# Fitting a nanobody to a charged face of a thioredoxin-like fold

How can a binder grip a surface where charges lie beside small hydrophobic patches? Charged groups need partners to replace the water they lose, while nonpolar groups need a close fit. Our target, a thioredoxin-like fold domain-containing protein from a Candidatus Bathyarchaeota archaeon, poses both problems.

Target sequence: MEEEAVLFVKSEKIEHVEWSMPHHDHWCSAGYRATKTDFVLGEEDRKAVEALEKSGLNYKVIDLTFASAATRLKAKLEGVNTTPTLTYKGRKIKGLQQILNMLTAVANIQQK

Starting nanobody: EVQLVESGGGLVQAGGSLRLSCVASGIHFYVGAMAWYRQPPGNERDWVATIRLEETTYADSVKGRFTVSRDNAKNTLYLQMNSLEPEDTATYYCWDKVYDIWGQGTLVTVSS

A model of the two together, with the target as the first chain:
Amino acid sequence: MEEEAVLFVKSEKIEHVEWSMPHHDHWCSAGYRATKTDFVLGEEDRKAVEALEKSGLNYKVIDLTFASAATRLKAKLEGVNTTPTLTYKGRKIKGLQQILNMLTAVANIQQK
Amino acid sequence: EVQLVESGGGLVQAGGSLRLSCVASGIHFYVGAMAWYRQPPGNERDWVATIRLEETTYADSVKGRFTVSRDNAKNTLYLQMNSLEPEDTATYYCWDKVYDIWGQGTLVTVSS
């Protein structure tokens, strides 16, 4: 029986301040700043996704930054307080190293 | 909020080339698998190519003619299509495994 692993992550907002002068603005003679926003995973979240992809498990990712309020509340009520957090076969594995250890154990079992 | 947008489709003569682009918006660092699929007119959606981490794989029908690549700096997935044949005519979709989302598609028509 194959259960789906669920990995909780949280993207971080990164803002780049760019000095932009695409058109001369005659009612504002000073230049203006344009902010470019990116969302990226922190190193531990990224490594957890990479390890999960290498594991071959059926998985999905819930990025709490983009999740609905209902999903964030449900995760919080289920004890997902930090990321990365993996839920798999009823277990909740918190932290990158513990996730890596669990995935190694699963890979050994799947070899049989 | 995370969206995929394909572009680069159009009409091309048999033997020609096209490069498709798939840009992710809502910016997320690429860490998992992404893929290209295609849906010929009146047919089911077929897998074309996958890129995961540093590995690429291809459907037999496109091996040697198509190349999938990824530009992390531009948050963009590419499909280079060479030696196009009329049977390559289809709407091409990109897919992201991490969020399990699809783009809206870009139409490629190959005429003889």

Numbering runs sequentially along each chain, without an antibody scheme. All structures and binding changes here are a computational model's predictions, not observations.

The target presents helical R46, V49, E50, E53 and K54, strand residues D38, F39, V40, Y59, V61 and D63, and loop residues S11, L41 and F66. The nanobody's CDR1 and CDR2 meet the helix, CDR1 also pairs with target F39, and CDR3 reaches target Y59 to D63. Every substitution is in the binder, and each candidate is built from and compared with the best design so far.

## 1. K97→L

K97→L, in CDR3, is predicted to bind more weakly. The lysine forms a salt bridge with target E53 and lies against target Y59. With leucine, the model finds no reliable pose, so the new contacts are unknown. Losing the amine is a plausible cause, and the starting design stays.

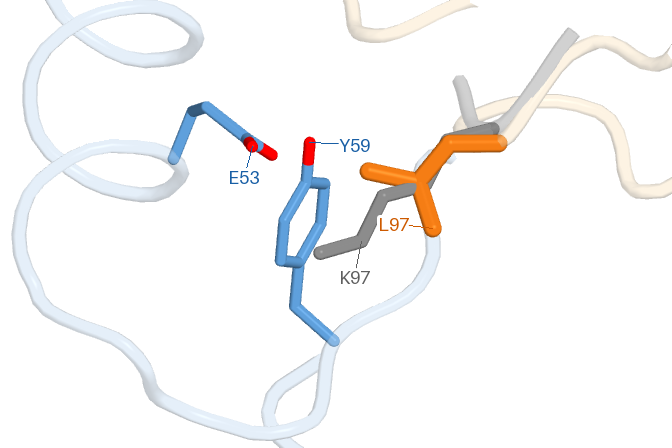
K97→L laid onto the earlier pose near target E53 and Y59, with the old side chain gray, the new one orange and target residues blue. In every panel, a dashed line is a polar contact in that particular model; the text goes by what most predictions agree on, which may be fewer bonds.

## 2. F29→G + V31→L + R52→S

Together, F29→G + V31→L + R52→S are computed to be unfavorable. Originally, CDR1's F29 rests on target R46, V31 on target R46 and V49, and CDR2's R52 pairs with target E53. The candidate has no dependable pose. It gives up both a ring and a charge, but no single substitution can be blamed.

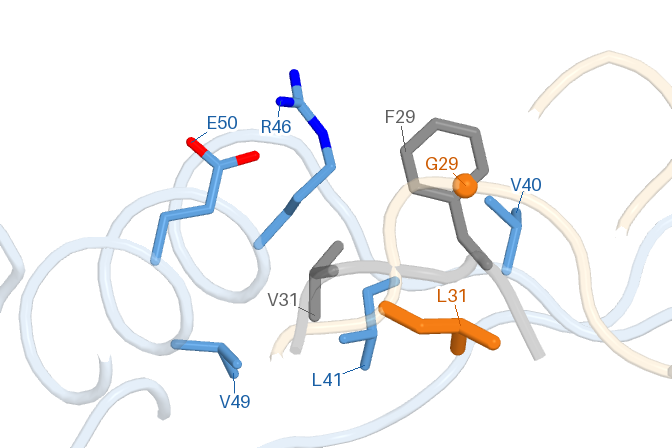
V31→L and F29→G near target L41, R46, V49 and E50.

## 3. G32→V

With G32→V in CDR1, the nanobody is predicted to bind much more tightly. Glycine makes no lasting contact, whereas valine fits against target V49 and E53. Binder Y30 gains contact with target R46 as V31 loses it, and binder R52 adds a hydrogen bond to the target E53 backbone. Valine probably fills empty space and may steady the loop. This becomes the best design so far.

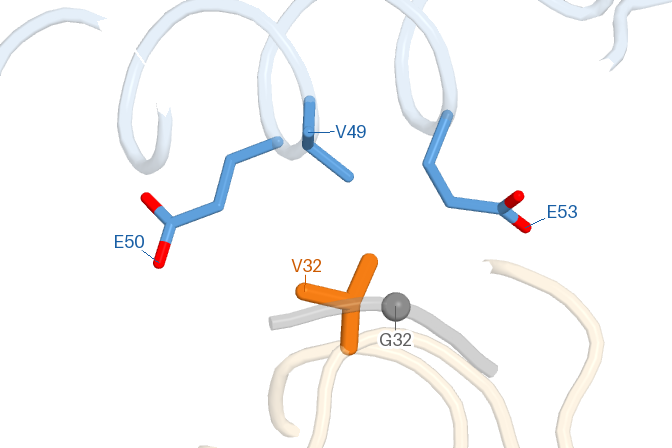
G32→V beside target V49, E50 and E53.

## 4. Y30→R + A33→I + R52→L

The combination Y30→R + A33→I + R52→L is predicted to be severely damaging. Beforehand, Y30 covers target R46 and E50, A33 grazes target E53, and R52 holds that glutamate through both side chain and backbone. No convincing pose emerges afterward. Removing R52's charge or placing arginine near target R46 could each hurt, and the effects cannot be separated.

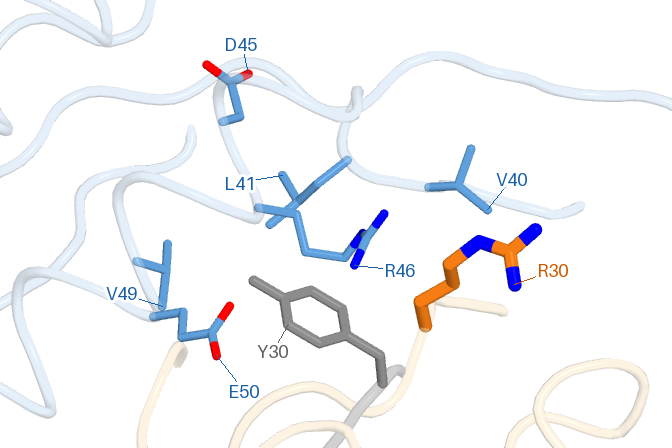
Y30→R near target R46, V49 and E50.

## 5. K97→M

K97→M is computed to be strongly unfavorable. Methionine resembles lysine in being long and flexible, but cannot reproduce its salt bridge to target E53, and the pose again becomes uncertain. Taken with the leucine result, this suggests that a hydrocarbon-like surface against target Y59 is insufficient without the polar tip.

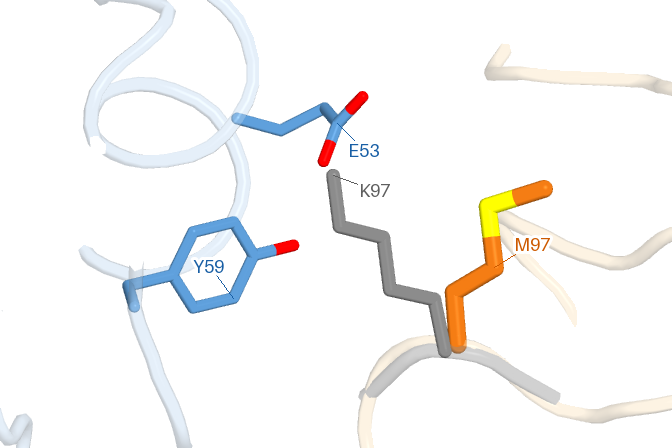
K97→M laid onto the earlier pose beside target E53 and Y59.

## 6. Y30→N

Y30→N is predicted to be tolerated, with binding about unchanged. Tyrosine touches target R46 and E50, while the smaller asparagine keeps only R46. The tyrosine's reach to E50 therefore seems dispensable here. Without a gain, Y30 stays.

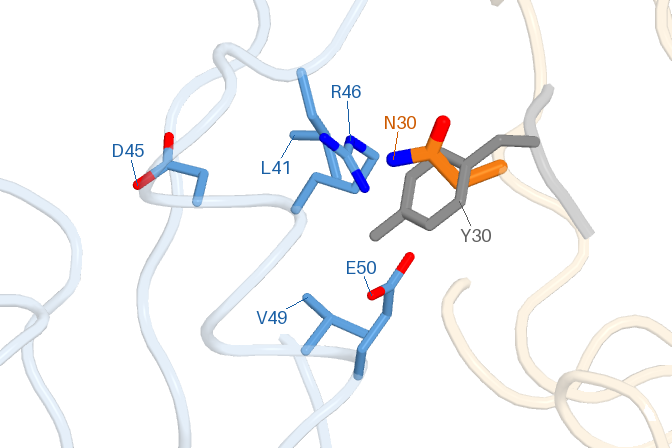
Y30→N beside target R46 and E50.

## 7. A33→R

A33→R, in CDR1, is predicted to be advantageous. Alanine scarcely reaches target E53, but arginine lies against it and forms a salt bridge. Binder K97 gives up its own bridge to E53 and hydrogen-bonds to the target Y59 backbone instead, while binder V98 loses contact with target V49. The likely benefit is that arginine serves the glutamate while lysine's amine finds another partner. R33 joins V32 in the best design so far.

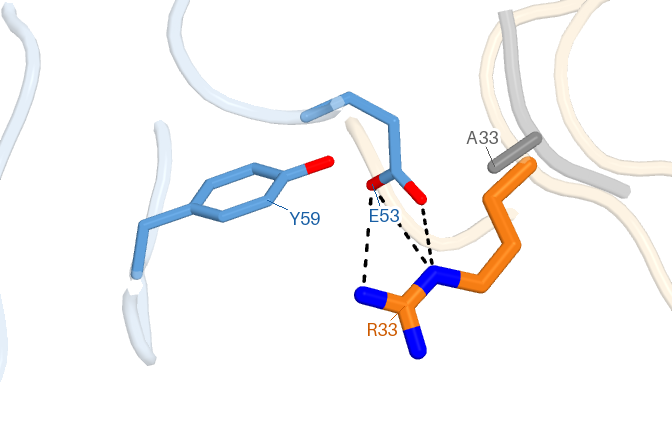
A33→R with target E53 and Y59.

## 8. L53→Y

The candidate carrying L53→Y in CDR2 is predicted to bind more weakly. Like leucine, tyrosine lies across target E50, E53 and K54, and it adds a hydrogen bond to the E50 backbone. Binder Y30, however, loses its contact with E50. These changes do not clearly explain the decline, but they show that an extra hydrogen bond guarantees nothing.

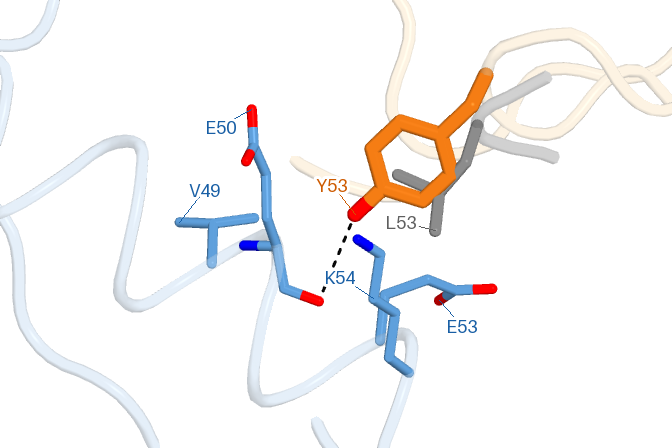
L53→Y against target E50, E53 and K54.

## 9. I27→Q + V98→K + Y99→F

I27→Q + V98→K + Y99→F is computed to be highly unfavorable. In CDR1, glutamine trades isoleucine's contact with target F39 for hydrogen bonds to target S11 and D63, still touching F66. In CDR3, K98 remains on target V61 and adds a backbone hydrogen bond there, while F99 touches target V61 and D63 but lacks tyrosine's hydrogen bond to D63. Binder K97 also loses its bond to target Y59. A charge on a nonpolar patch and a missing hydroxyl are both possible costs, neither isolated.

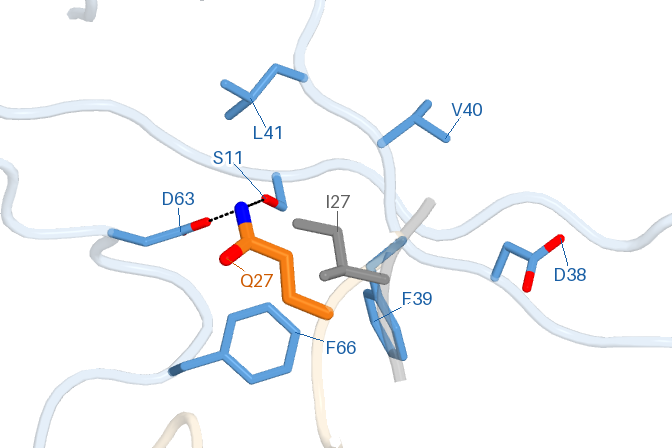
I27→Q among target S11, F39, D63 and F66.

## 10. Y30→L + L53→P + Y99→R

Weaker binding is predicted for Y30→L + L53→P + Y99→R. L30 still touches target R46 but loses tyrosine's bond to its backbone and the contact with E50. P53 no longer holds the target helix, and binder R52 loses its backbone bond to target E53. R99 replaces tyrosine's hydrogen bond to target D63 with a salt bridge and bonds to target S11. Binder V32 and V98 gain contacts with target E50 and V49, respectively, but the gains apparently fall short of the losses.

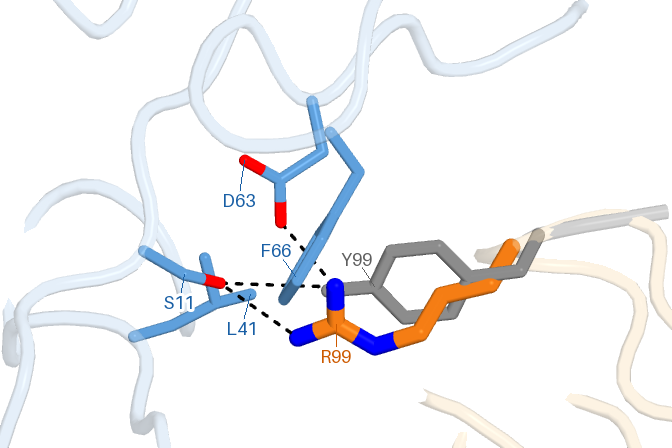
Y99→R near target S11, D63 and F66.

## 11. V98→F

V98→F is predicted to be very damaging. Valine sits on target V61, and phenylalanine extends to target L41 and V49 as well. More hydrophobic contact looks attractive, so the contacts alone do not explain this result. The ring may be too bulky to fit without strain.

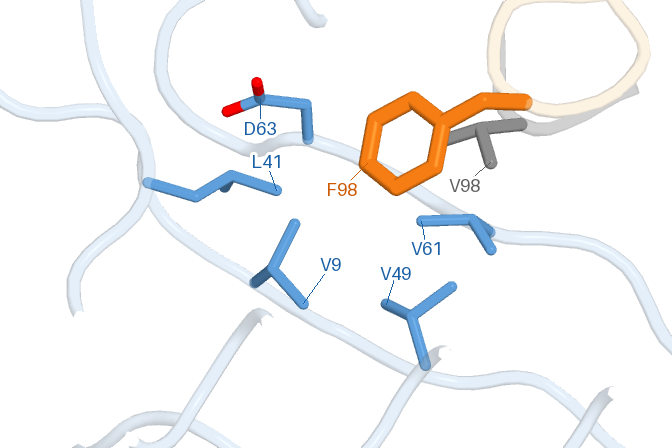
V98→F among target L41, V49 and V61.

## 12. L53→E

L53→E is predicted to leave binding about the same. The new glutamate exchanges leucine's packing on the helix for a salt bridge to target K54, but also approaches the like-charged target E50. Binder Y30 loses contact with E50, and binder R52 loses its packing and backbone bond at target E53. Gains and costs seem to cancel, and leucine stays.

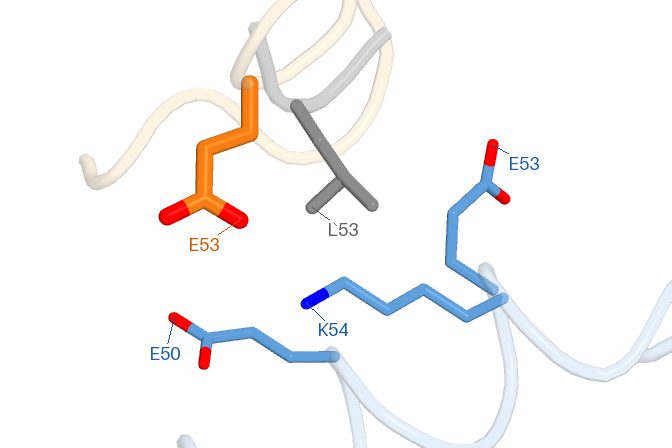
L53→E on the binder, facing target E50, E53 and K54.

## 13. I27→W

I27→W is predicted to be tolerated, without a clear gain. Isoleucine rests on target F39 and F66, whereas tryptophan only brushes target D38 and F39. Binder Y99 picks up a hydrogen bond to target S11, which may compensate. The larger ring finds little to cover, and I27 is retained.

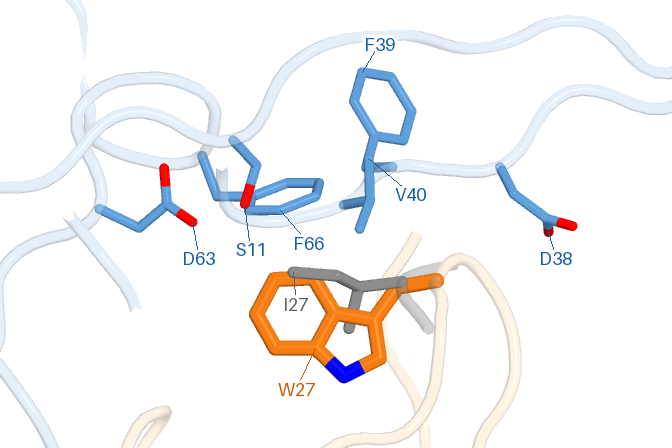
I27→W near target D38, F39 and F66.

## 14. G26→A + Y30→F + L53→F

G26→A + Y30→F + L53→F is predicted to bind more tightly. Where glycine hardly meets the target, CDR1's A26 makes a backbone hydrogen bond with target F39. F30 loses tyrosine's bond to the target R46 backbone but spreads beyond R46 and E50 to L41 and V49. F53 keeps leucine's contacts with target E50, E53 and K54. Better backbone pairing and nonpolar coverage may both help, though credit belongs to the set, which is carried forward.

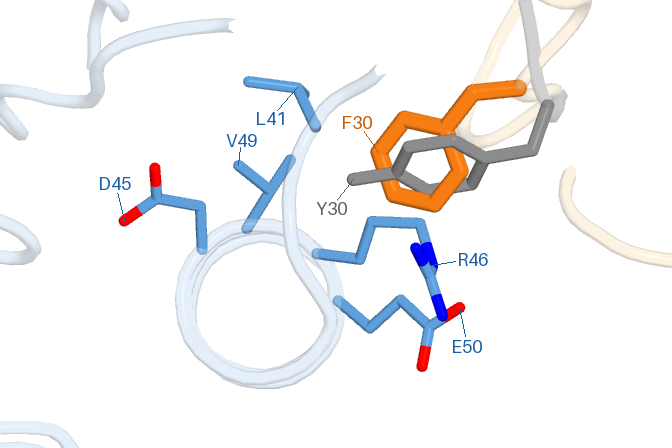
Y30→F against target L41, R46, V49 and E50.

## 15. Y99→H

Y99→H is computed to be unfavorable. Tyrosine hydrogen-bonds to target D63 and lies against both D63 and F66. Histidine makes only glancing contact with them, probably because its shorter side chain cannot span the same distance.

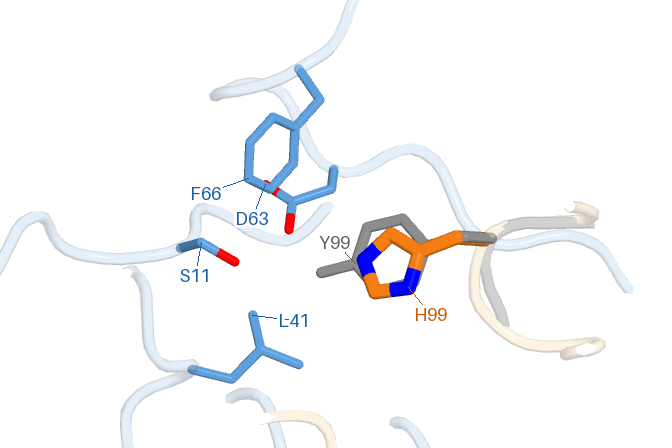
Y99→H near target D63 and F66.

## 16. Y99→R

On its own, Y99→R is predicted to bind more weakly. Arginine again forms a salt bridge with target D63 and a hydrogen bond with S11, but loses tyrosine's packing on D63 and F66. New contacts from binder I27 to target F66 and binder V98 to target V49 do not rescue it. This spot seems to prefer a ring and hydroxyl together over a complementary charge, so Y99 stays.

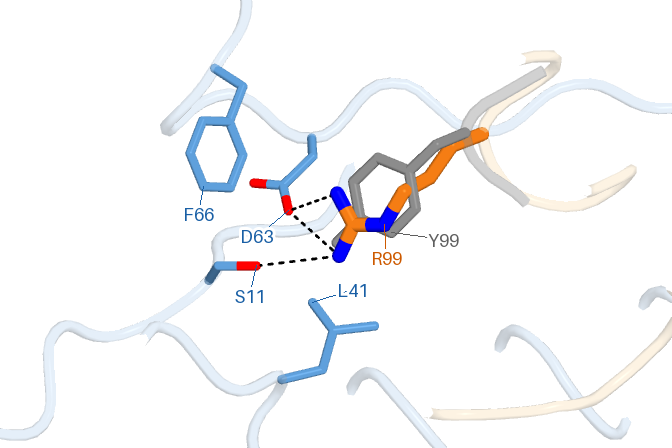
Y99→R with target S11, D63 and F66.

## What this target wants from a binder

The best design overall is candidate 14, carrying G26→A + Y30→F + G32→V + A33→R + L53→F. It has a confidently modelled interface and is predicted to bind much more tightly than the start.

Final nanobody: EVQLVESGGGLVQAGGSLRLSCVASAIHFFVVRMAWYRQPPGNERDWVATIRFEETTYADSVKGRFTVSRDNAKNTLYLQMNSLEPEDTATYYCWDKVYDIWGQGTLVTVSS

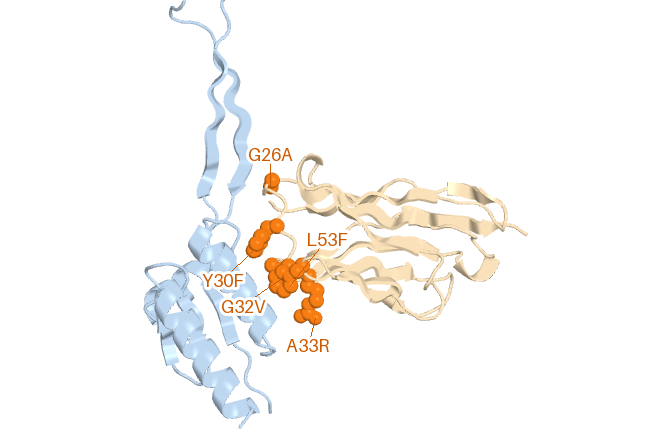
The final complex, with the target pale blue, the binder pale orange and side chains that differ from the start as orange spheres.

On the helix, the predictions favor compact nonpolar V32 against target V49 and E53, with binder R33 and R52 supplying positive charge to that glutamate. Binder F30 and F53 cover the neighboring surface, although their support comes from a combined change, and both positions tolerate some polar replacements.

Along the strands, the favored design pairs the backbones of binder A26 and H28 with target F39. It keeps K97's amine for the target Y59 backbone, small V98 for target V61, and Y99's hydroxyl and ring for target D63 and F66. Framework V2 also rests on target F66.

The predictions argue against leucine or methionine at binder position 97, a bulky ring at 98, histidine or arginine at 99, and tyrosine at 53. Removing R52 looks risky, though it is only tested in combination. Above all, they favor filling gaps and pairing target E53 while preserving the fit of CDR3, since an added hydrogen bond or salt bridge often fails to repay what it displaces.